We started from an 80-residue minibinder, modelled with a helix and several strands, that had no reliably predicted position on its target, a DUF721 domain-containing protein from Rikenellaceae.

The target sequence: MRRKEPIRIGEALDELFKSTPTIARKIAEAKIPDRWPLLVGSVIASYTTRMEVKNGRLFVYISSSVARNEVFMRRAVLKEEINRLSGLEVISTIIVK

The starting binder: SNNNEFKANIDFYIQSKQGNVITTPLEIEDIDDSKKFAKEAIKAYIKGVEAYVASFGDFKVVKVEVKLILLKSKDDEDEQ

Structure prediction before any mutation:
Amino acid sequence: MRRKEPIRIGEALDELFKSTPTIARKIAEAKIPDRWPLLVGSVIASYTTRMEVKNGRLFVYISSSVARNEVFMRRAVLKEEINRLSGLEVISTIIVK
Amino acid sequence: SNNNEFKANIDFYIQSKQGNVITTPLEIEDIDDSKKFAKEAIKAYIKGVEAYVASFGDFKVVKVEVKLILLKSKDDEDEQ
Repeated sequence: MRRKEPIRIGEALDELFKSTPTIARKIAEAKIPDRWPLLVGSVIASYTTRMEVKNGRLFVYISSSVARNEVFMRRAVLKEEINRLSGLEVISTIIVK
Repeated sequence: SNNNEFKANIDFYIQSKQGNVITTPLEIEDIDDSKKFAKEAIKAYIKGVEAYVASFGDFKVVKVEVKLILLKSKDDEDEQ
């Protein structure tokens, strides 16, 4: 019955705004590079050459093997801190390259 | 249901303080309204999103692209 009929545009927009915070997520993703030095310190941040988020995965590219290993060891803590600062679950995984 | 069925593609181009632009594509399907009301509702939604993005302080909407696609019309089918 109601699950077959199109919904009115006002209802569609309200539901989109309430249940699908795509814009908030994209903004939170865009803030991650600004937060990164505060989380890992200036030295590790200076070795971080690229950061990107794809499908909830944060890819960090780190040119120093020592810095890379330190970030790898702290992946779970860093993920939780990023999500906490963002106020939403912006990433599910950190992938260190 | 009505024979006016629309799909709306709305792309928000959001610029950060550093000048980087991100795109947030949104798609709304199964819109069952007149074309006029759909356009007016979308305009109101866009203004709300612009204010929401600005509330983050370091972001603003710099461009919006709207594509309203008619999937069905009241003039469709042989009775129309």

Every structure and binding outcome here was computed rather than measured. Each variant was compared with its parent, the best binder up to that point.

## Variant 1: F12D

Binder Phe12 lay on the first strand, with no assignable target contacts. The predicted verdict on F12D was detrimental, and we kept the start. Neither design docked convincingly, so contacts could not explain the drop.

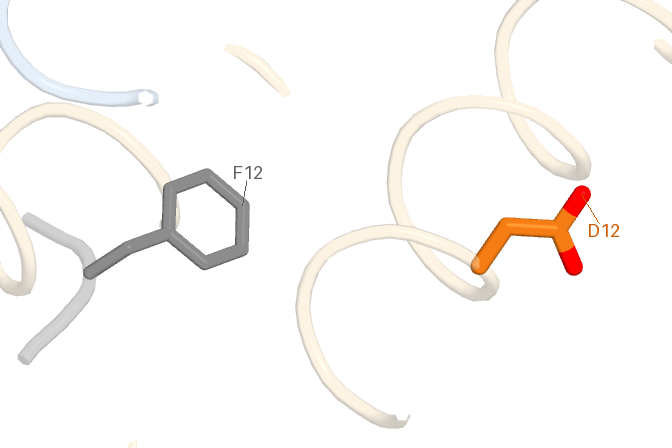
F12D, with the old binder laid onto the new pose and no target residue near enough to draw; close-ups show old side chains gray, new ones orange and target residues blue. In every panel, a dashed line is a polar contact in that particular model; the text follows the consensus of the predictions, so the two can differ.

## Variant 2: Q18N+D33G

Binder Gln18 and Asp33 sat in loops, their partners likewise unknown. Were the binder to carry Q18N+D33G, its predicted affinity would rise sharply, so this became the parent. A defined complex emerged, with Asn18 hydrogen-bonded to target Asp34 and Gly33 making no lasting contact. The shorter amide may have fitted better, or glycine may have freed the loop; neither edit was tested alone.

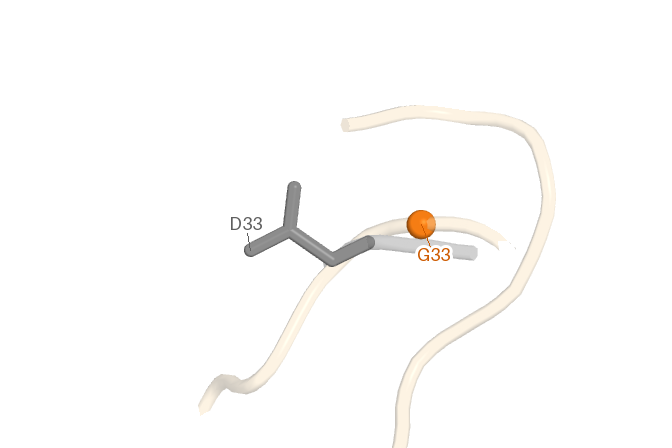
D33G, with the old binder laid onto the new pose and no target residue within drawing range.

## Variant 3: Y45L+Y52L

On the binder's helix, Tyr45 lay against target Glu15, Leu16 and Ser19, hydrogen-bonding to the serine, while Tyr52 covered target Thr20 and Ile23. With Y45L+Y52L in place, modelled engagement was far worse than the parent's. No dependable pose remained. Leucine is hydrophobic too, but probably could not replace the broad rings or Tyr45's hydroxyl.

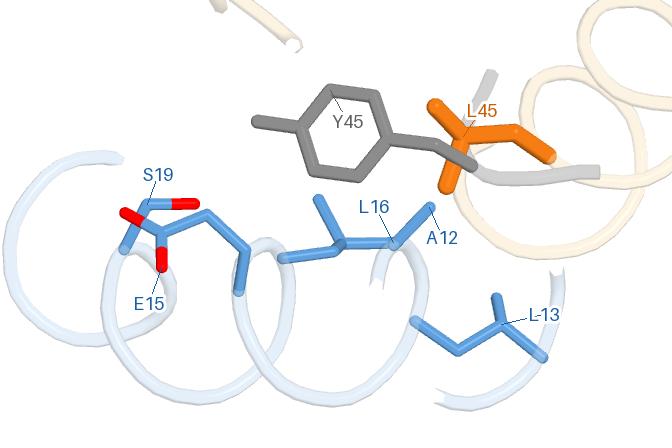
Y45L beside target Ala12, Leu13, Glu15, Leu16 and Ser19.

## Variant 4: I22V+Q80H

Binder Ile22, on the second strand, rested against target Lys26 and Ala30; the binder's terminal Gln80 had no regular partner. I22V+Q80H was computed to be inconsequential, and the parent stayed. Val22 only grazed target Ala30, suggesting that this position tolerated some lost packing.

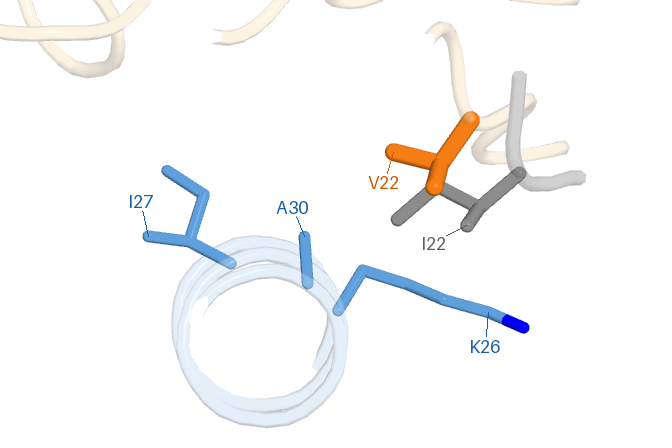
I22V near target Lys26, Ile27 and Ala30.

## Variant 5: Y52Q+F56D

Binder Tyr52 met target Thr20 and Ile23, and Phe56, a helical turn along, met target Ala24 and Ile27. If the binder carried Y52Q+F56D, its expected affinity would fall steeply. Its placement became uncertain, plausibly because polar side chains made poor cover for this largely hydrophobic face.

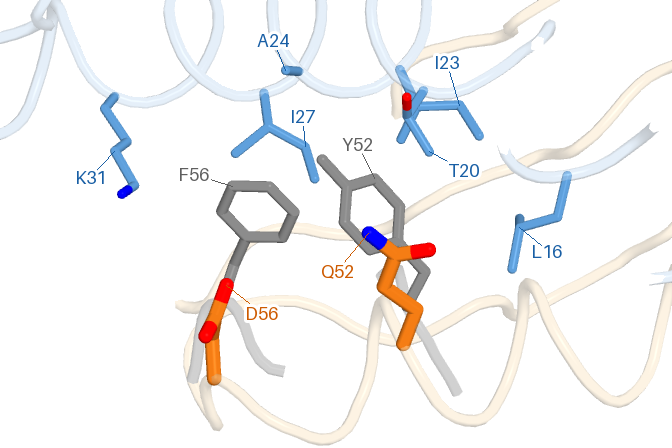
Y52Q+F56D overlaid on the parent's pose, with target Leu16, Thr20, Ile23, Ala24, Ile27 and Lys31.

## Variant 6: F37E+F56D

Toward opposite ends of the binder's helix, Phe37 touched target Pro6 and Phe56 touched target Ala24 and Ile27. With F37E+F56D, the target was predicted to be held far less well, and the docking became unreliable. Suspicion fell on F56D, shared with the previous variant, since charge is costly to bury, though its effect was not isolated.

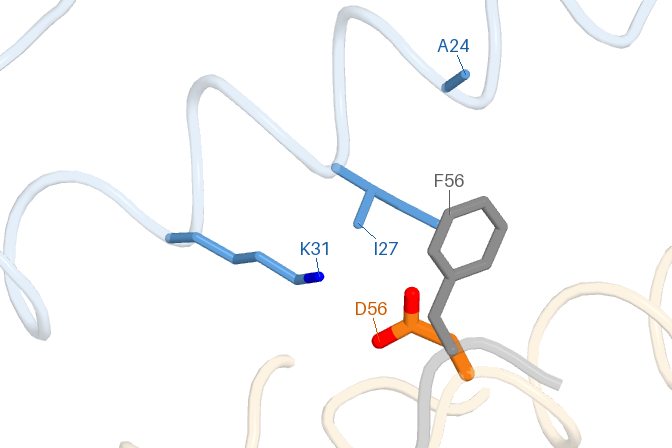
F56D overlaid on the parent's pose, near target Ala24, Ile27 and Lys31.

## Variant 7: V49S+Y52T

Binder Val49 nestled against target Leu16 and Ile23, beside Tyr52 on target Thr20 and Ile23. The computed verdict on V49S+Y52T was strongly detrimental. No clear interface survived; small hydroxyl-bearing side chains probably left the hydrophobic centre underfilled.

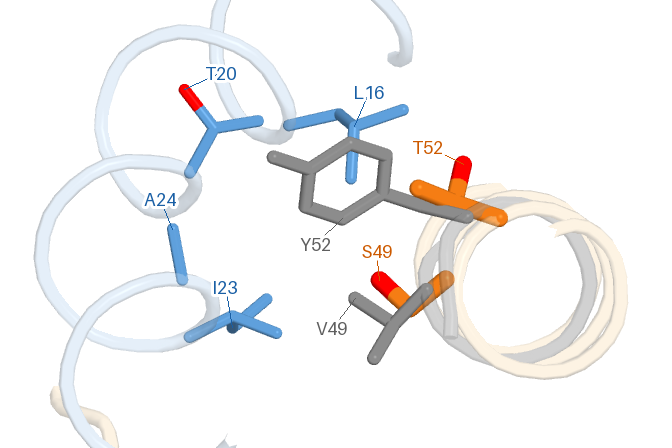
V49S+Y52T overlaid on the parent's pose, with target Leu16, Thr20, Ile23 and Ala24.

## Variant 8: L26T+E40V

From the binder's second strand, Leu26 reached target Ser19, Thr22 and Ile23, whereas Glu40 on its helix made no persistent contact. Were the binder given L26T+E40V, its predicted affinity would plunge. The pose became doubtful. Shorter, more polar threonine seemed the likelier cause, although valine also suits helices poorly.

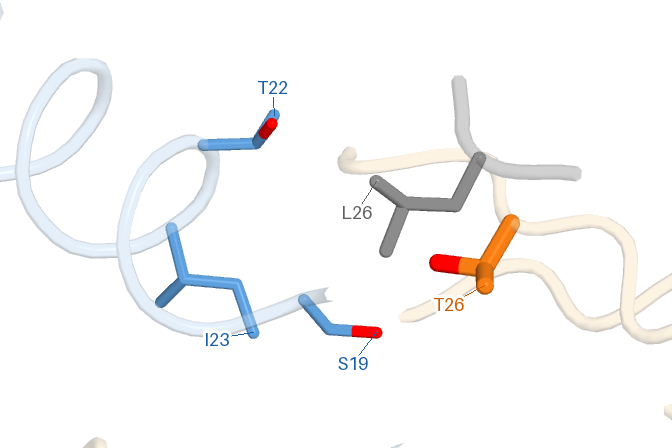
L26T beside target Ser19, Thr22 and Ile23.

## Variant 9: V53W+Q80F

Binder Val53 leaned from the helix onto target Ile27, while Gln80 had no stable partner. With V53W+Q80F in place, modelled engagement was much poorer than the parent's. The binder could no longer be placed reliably, perhaps because tryptophan overcrowded a space suited to valine.

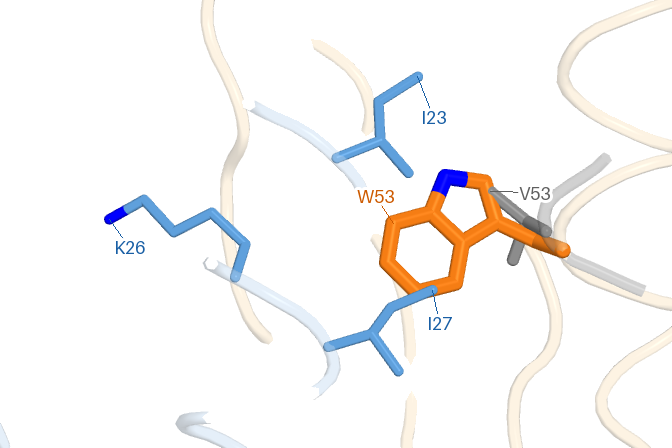
V53W overlaid on the parent's pose, near target Ile23, Lys26 and Ile27.

## Variant 10: F37D+V53E

Binder Phe37 contacted target Pro6, and Val53 contacted target Ile27. The prediction for F37D+V53E was heavily detrimental, with no trustworthy pose. A carboxylate facing the target's isoleucine was a plausible cause, but this pair alone could not apportion blame.

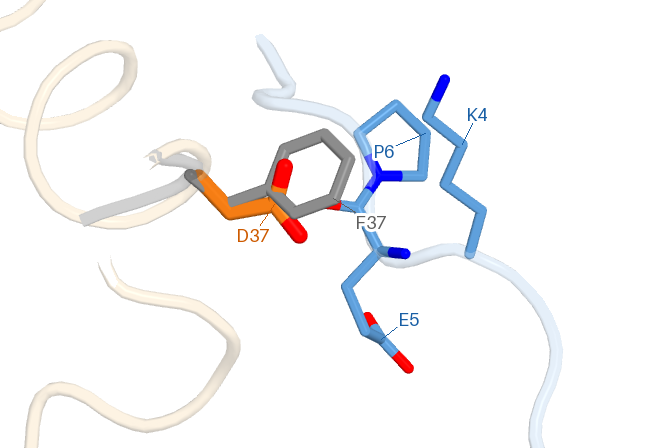
F37D overlaid on the parent's pose, near target Lys4, Glu5 and Pro6.

## Variant 11: L26D+G48I

Binder Leu26 sat against target Ser19, Thr22 and Ile23, and Gly48 in the binder's helix just brushed target Leu16. If the binder carried L26D+G48I, its expected affinity would drop greatly. The complex lost definition. Aspartate may have spoiled the strand's packing, isoleucine may have crowded the helices, or both.

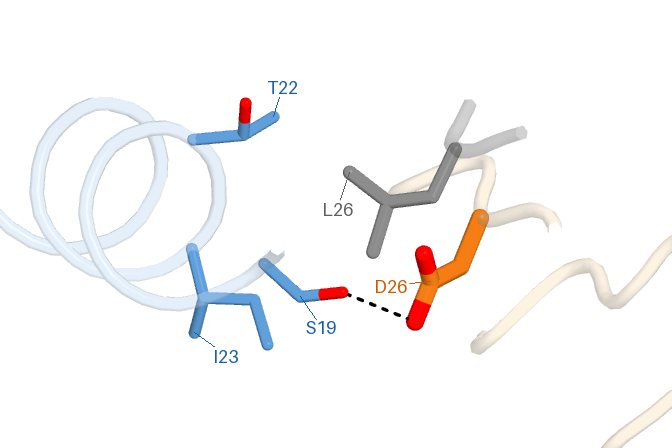
L26D beside target Ser19, Thr22 and Ile23.

## Variant 12: N20K+F37D

Binder Asn20, on the second strand, had no consistent target contact, and Phe37 rested on target Pro6. With N20K+F37D in place, predicted engagement was better than the parent's, and both edits were carried forward.

Asp37 still lay against target Pro6, Lys20 found no steady partner, and binder Glu5 gained a salt bridge to target Arg2. Aspartate may have suited the target's basic N-terminus, though neither edit could claim the credit. Evidently the ring at binder position 37 was dispensable here, which pointed toward V53E as the trouble in variant 10.

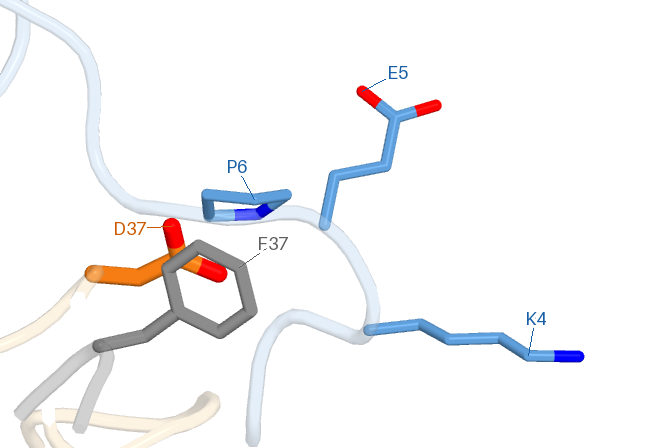
F37D beside target Lys4, Glu5 and Pro6.

## Variant 13: T24W+Y52T

Binder Thr24, on the second strand, touched target Ile23 and Lys26, while Tyr52 covered target Thr20 and Ile23. T24W+Y52T was computed to be severely detrimental and left no credible pose. Every variant replacing Tyr52 had fared badly, suggesting that its ring mattered, but the bulky tryptophan could also have interfered.

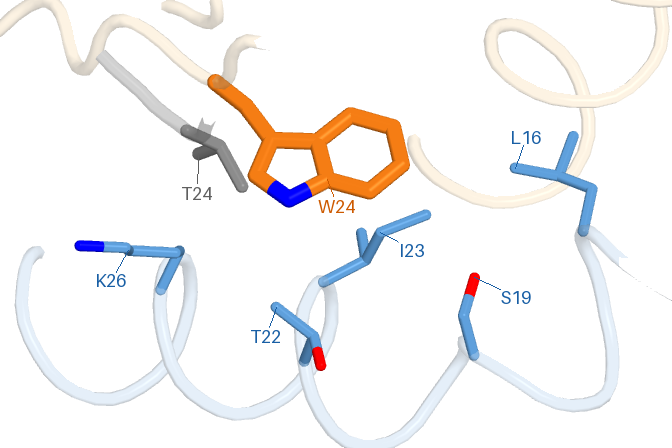
T24W among target Leu16, Ser19, Thr22, Ile23 and Lys26.

## Variant 14: N18Y+A44W

In this parent, binder Asn18 only skimmed target Asp34, and Ala44 on the helix lightly touched target Ile9 and Ala12. Were the binder to carry N18Y+A44W, its predicted affinity would fall. Tyr18 pressed against target Asp34 and Trp44 against target Ile9, but binder Glu5 and Asp30 lost their salt bridges to target Arg2. The added bulk may have shifted the fit.

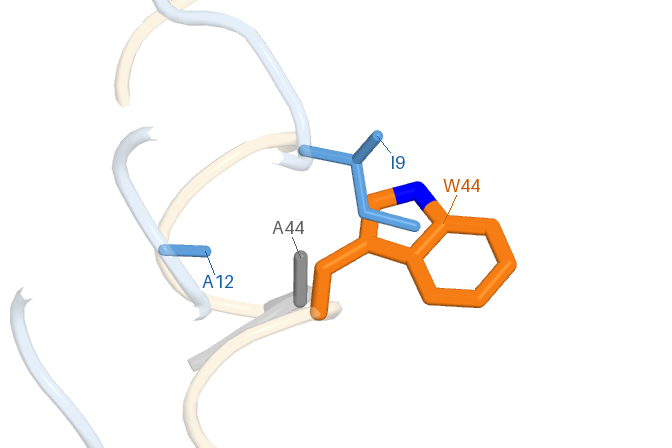
A44W near target Ile9 and Ala12.

## Variant 15: I31M+F56M

Binder Ile31, in a loop, lay against target Ile7, and Phe56 against target Ala24 and Ile27. With I31M+F56M in place, modelled engagement was far worse, and the binder's position was unresolved. Flexible methionine preserved hydrophobicity, so shape probably mattered at one or both sites.

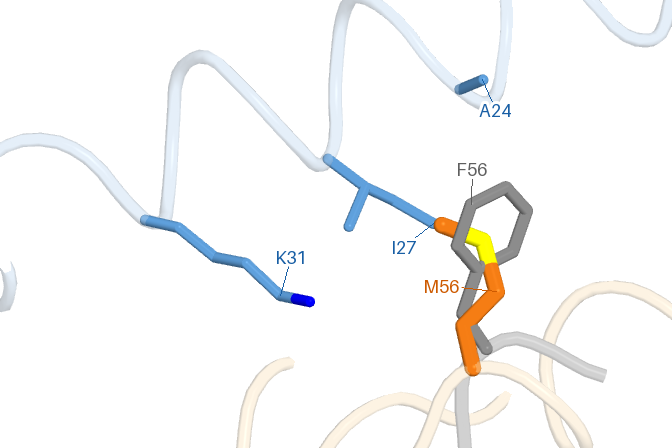
F56M near target Ala24, Ile27 and Lys31.

## Variant 16: D32L

The binder's loop residue Asp32 sat against target Arg2 and formed a salt bridge with it. The predicted verdict on D32L was inconsequential, so the parent stayed. Leu32 made glancing contacts along target Lys4 to Ile7, and binder Asp30 also lost its bridge to target Arg2. These probably exposed charge pairs may have contributed little.

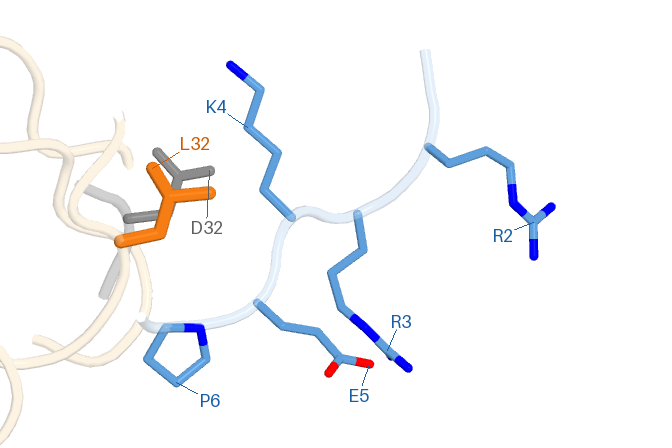
D32L beside target Arg2, Arg3, Lys4, Glu5 and Pro6.

## Variant 17: T24V

Binder Thr24 contacted target Ile23 and Lys26. If the binder carried T24V, its expected affinity would rise, and the edit was kept. Val24 retained only target Lys26, while binder Glu5 lost its bridge to target Arg2 and binder Asp37 left target Pro6. The contacts therefore did not explain the gain. Exchanging a hydroxyl for a methyl may have made this similarly sized side chain easier to bury.

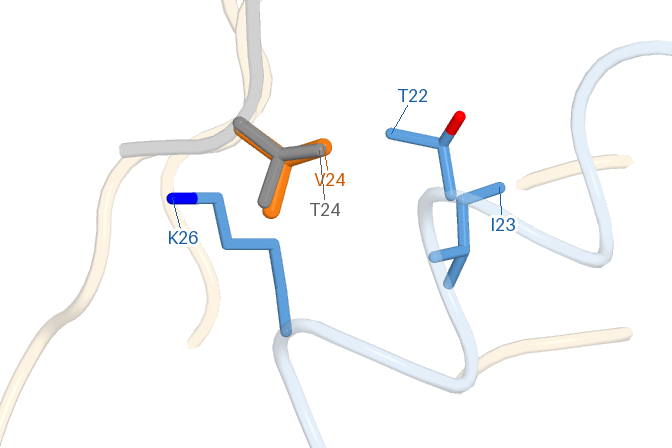
T24V beside target Thr22, Ile23 and Lys26.

## The interface as a whole

The overall best design carried Q18N+N20K+T24V+D33G+F37D and was predicted to bind far better than the start, through a well-defined interface.

Its sequence: SNNNEFKANIDFYIQSKNGKVITVPLEIEDIDGSKKDAKEAIKAYIKGVEAYVASFGDFKVVKVEVKLILLKSKDDEDEQ

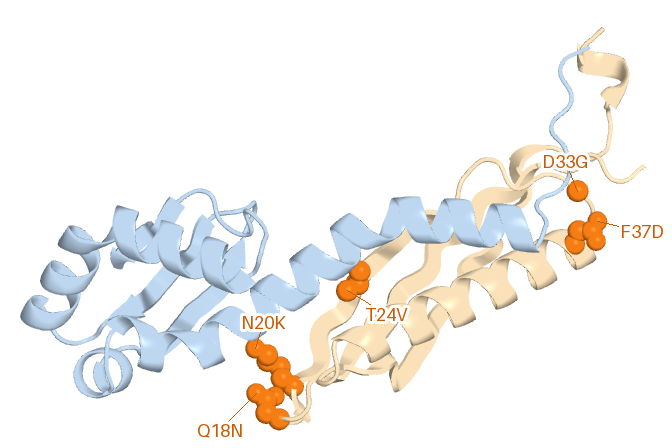
The final complex, with the target pale blue, the binder pale orange and side chains differing from the start as orange spheres.

So what did this target want? The predictions favored well-fitted hydrophobic cover along its helical surface. From the binder's helix, that meant aromatic Tyr45, Tyr52 and Phe56, with compact Val49, over target Leu16, Ile23 and Ile27, plus Tyr45's hydrogen bond to target Ser19. The binder's strands added aliphatic Ile22, Val24 and Leu26 alongside, Ile28 against target Glu15, and Phe59 against target Ile27, Ala30 and Lys31.

At the target's N-terminal loop, binder Ile31 and Ala41 met target Ile7, binder Asp32 made a backbone hydrogen bond to that residue, and binder Asp30 paired with target Lys4. Side chains at binder positions 32 and 37 were more negotiable, and Asn18 with Gly33 was favored as a pair.

Mostly on the evidence of paired edits, the predictions argued against polar or charged replacements at binder positions 26, 49, 52, 53 and 56, tryptophan at 24, 44 or 53, and trading the central aromatic rings for leucine or methionine.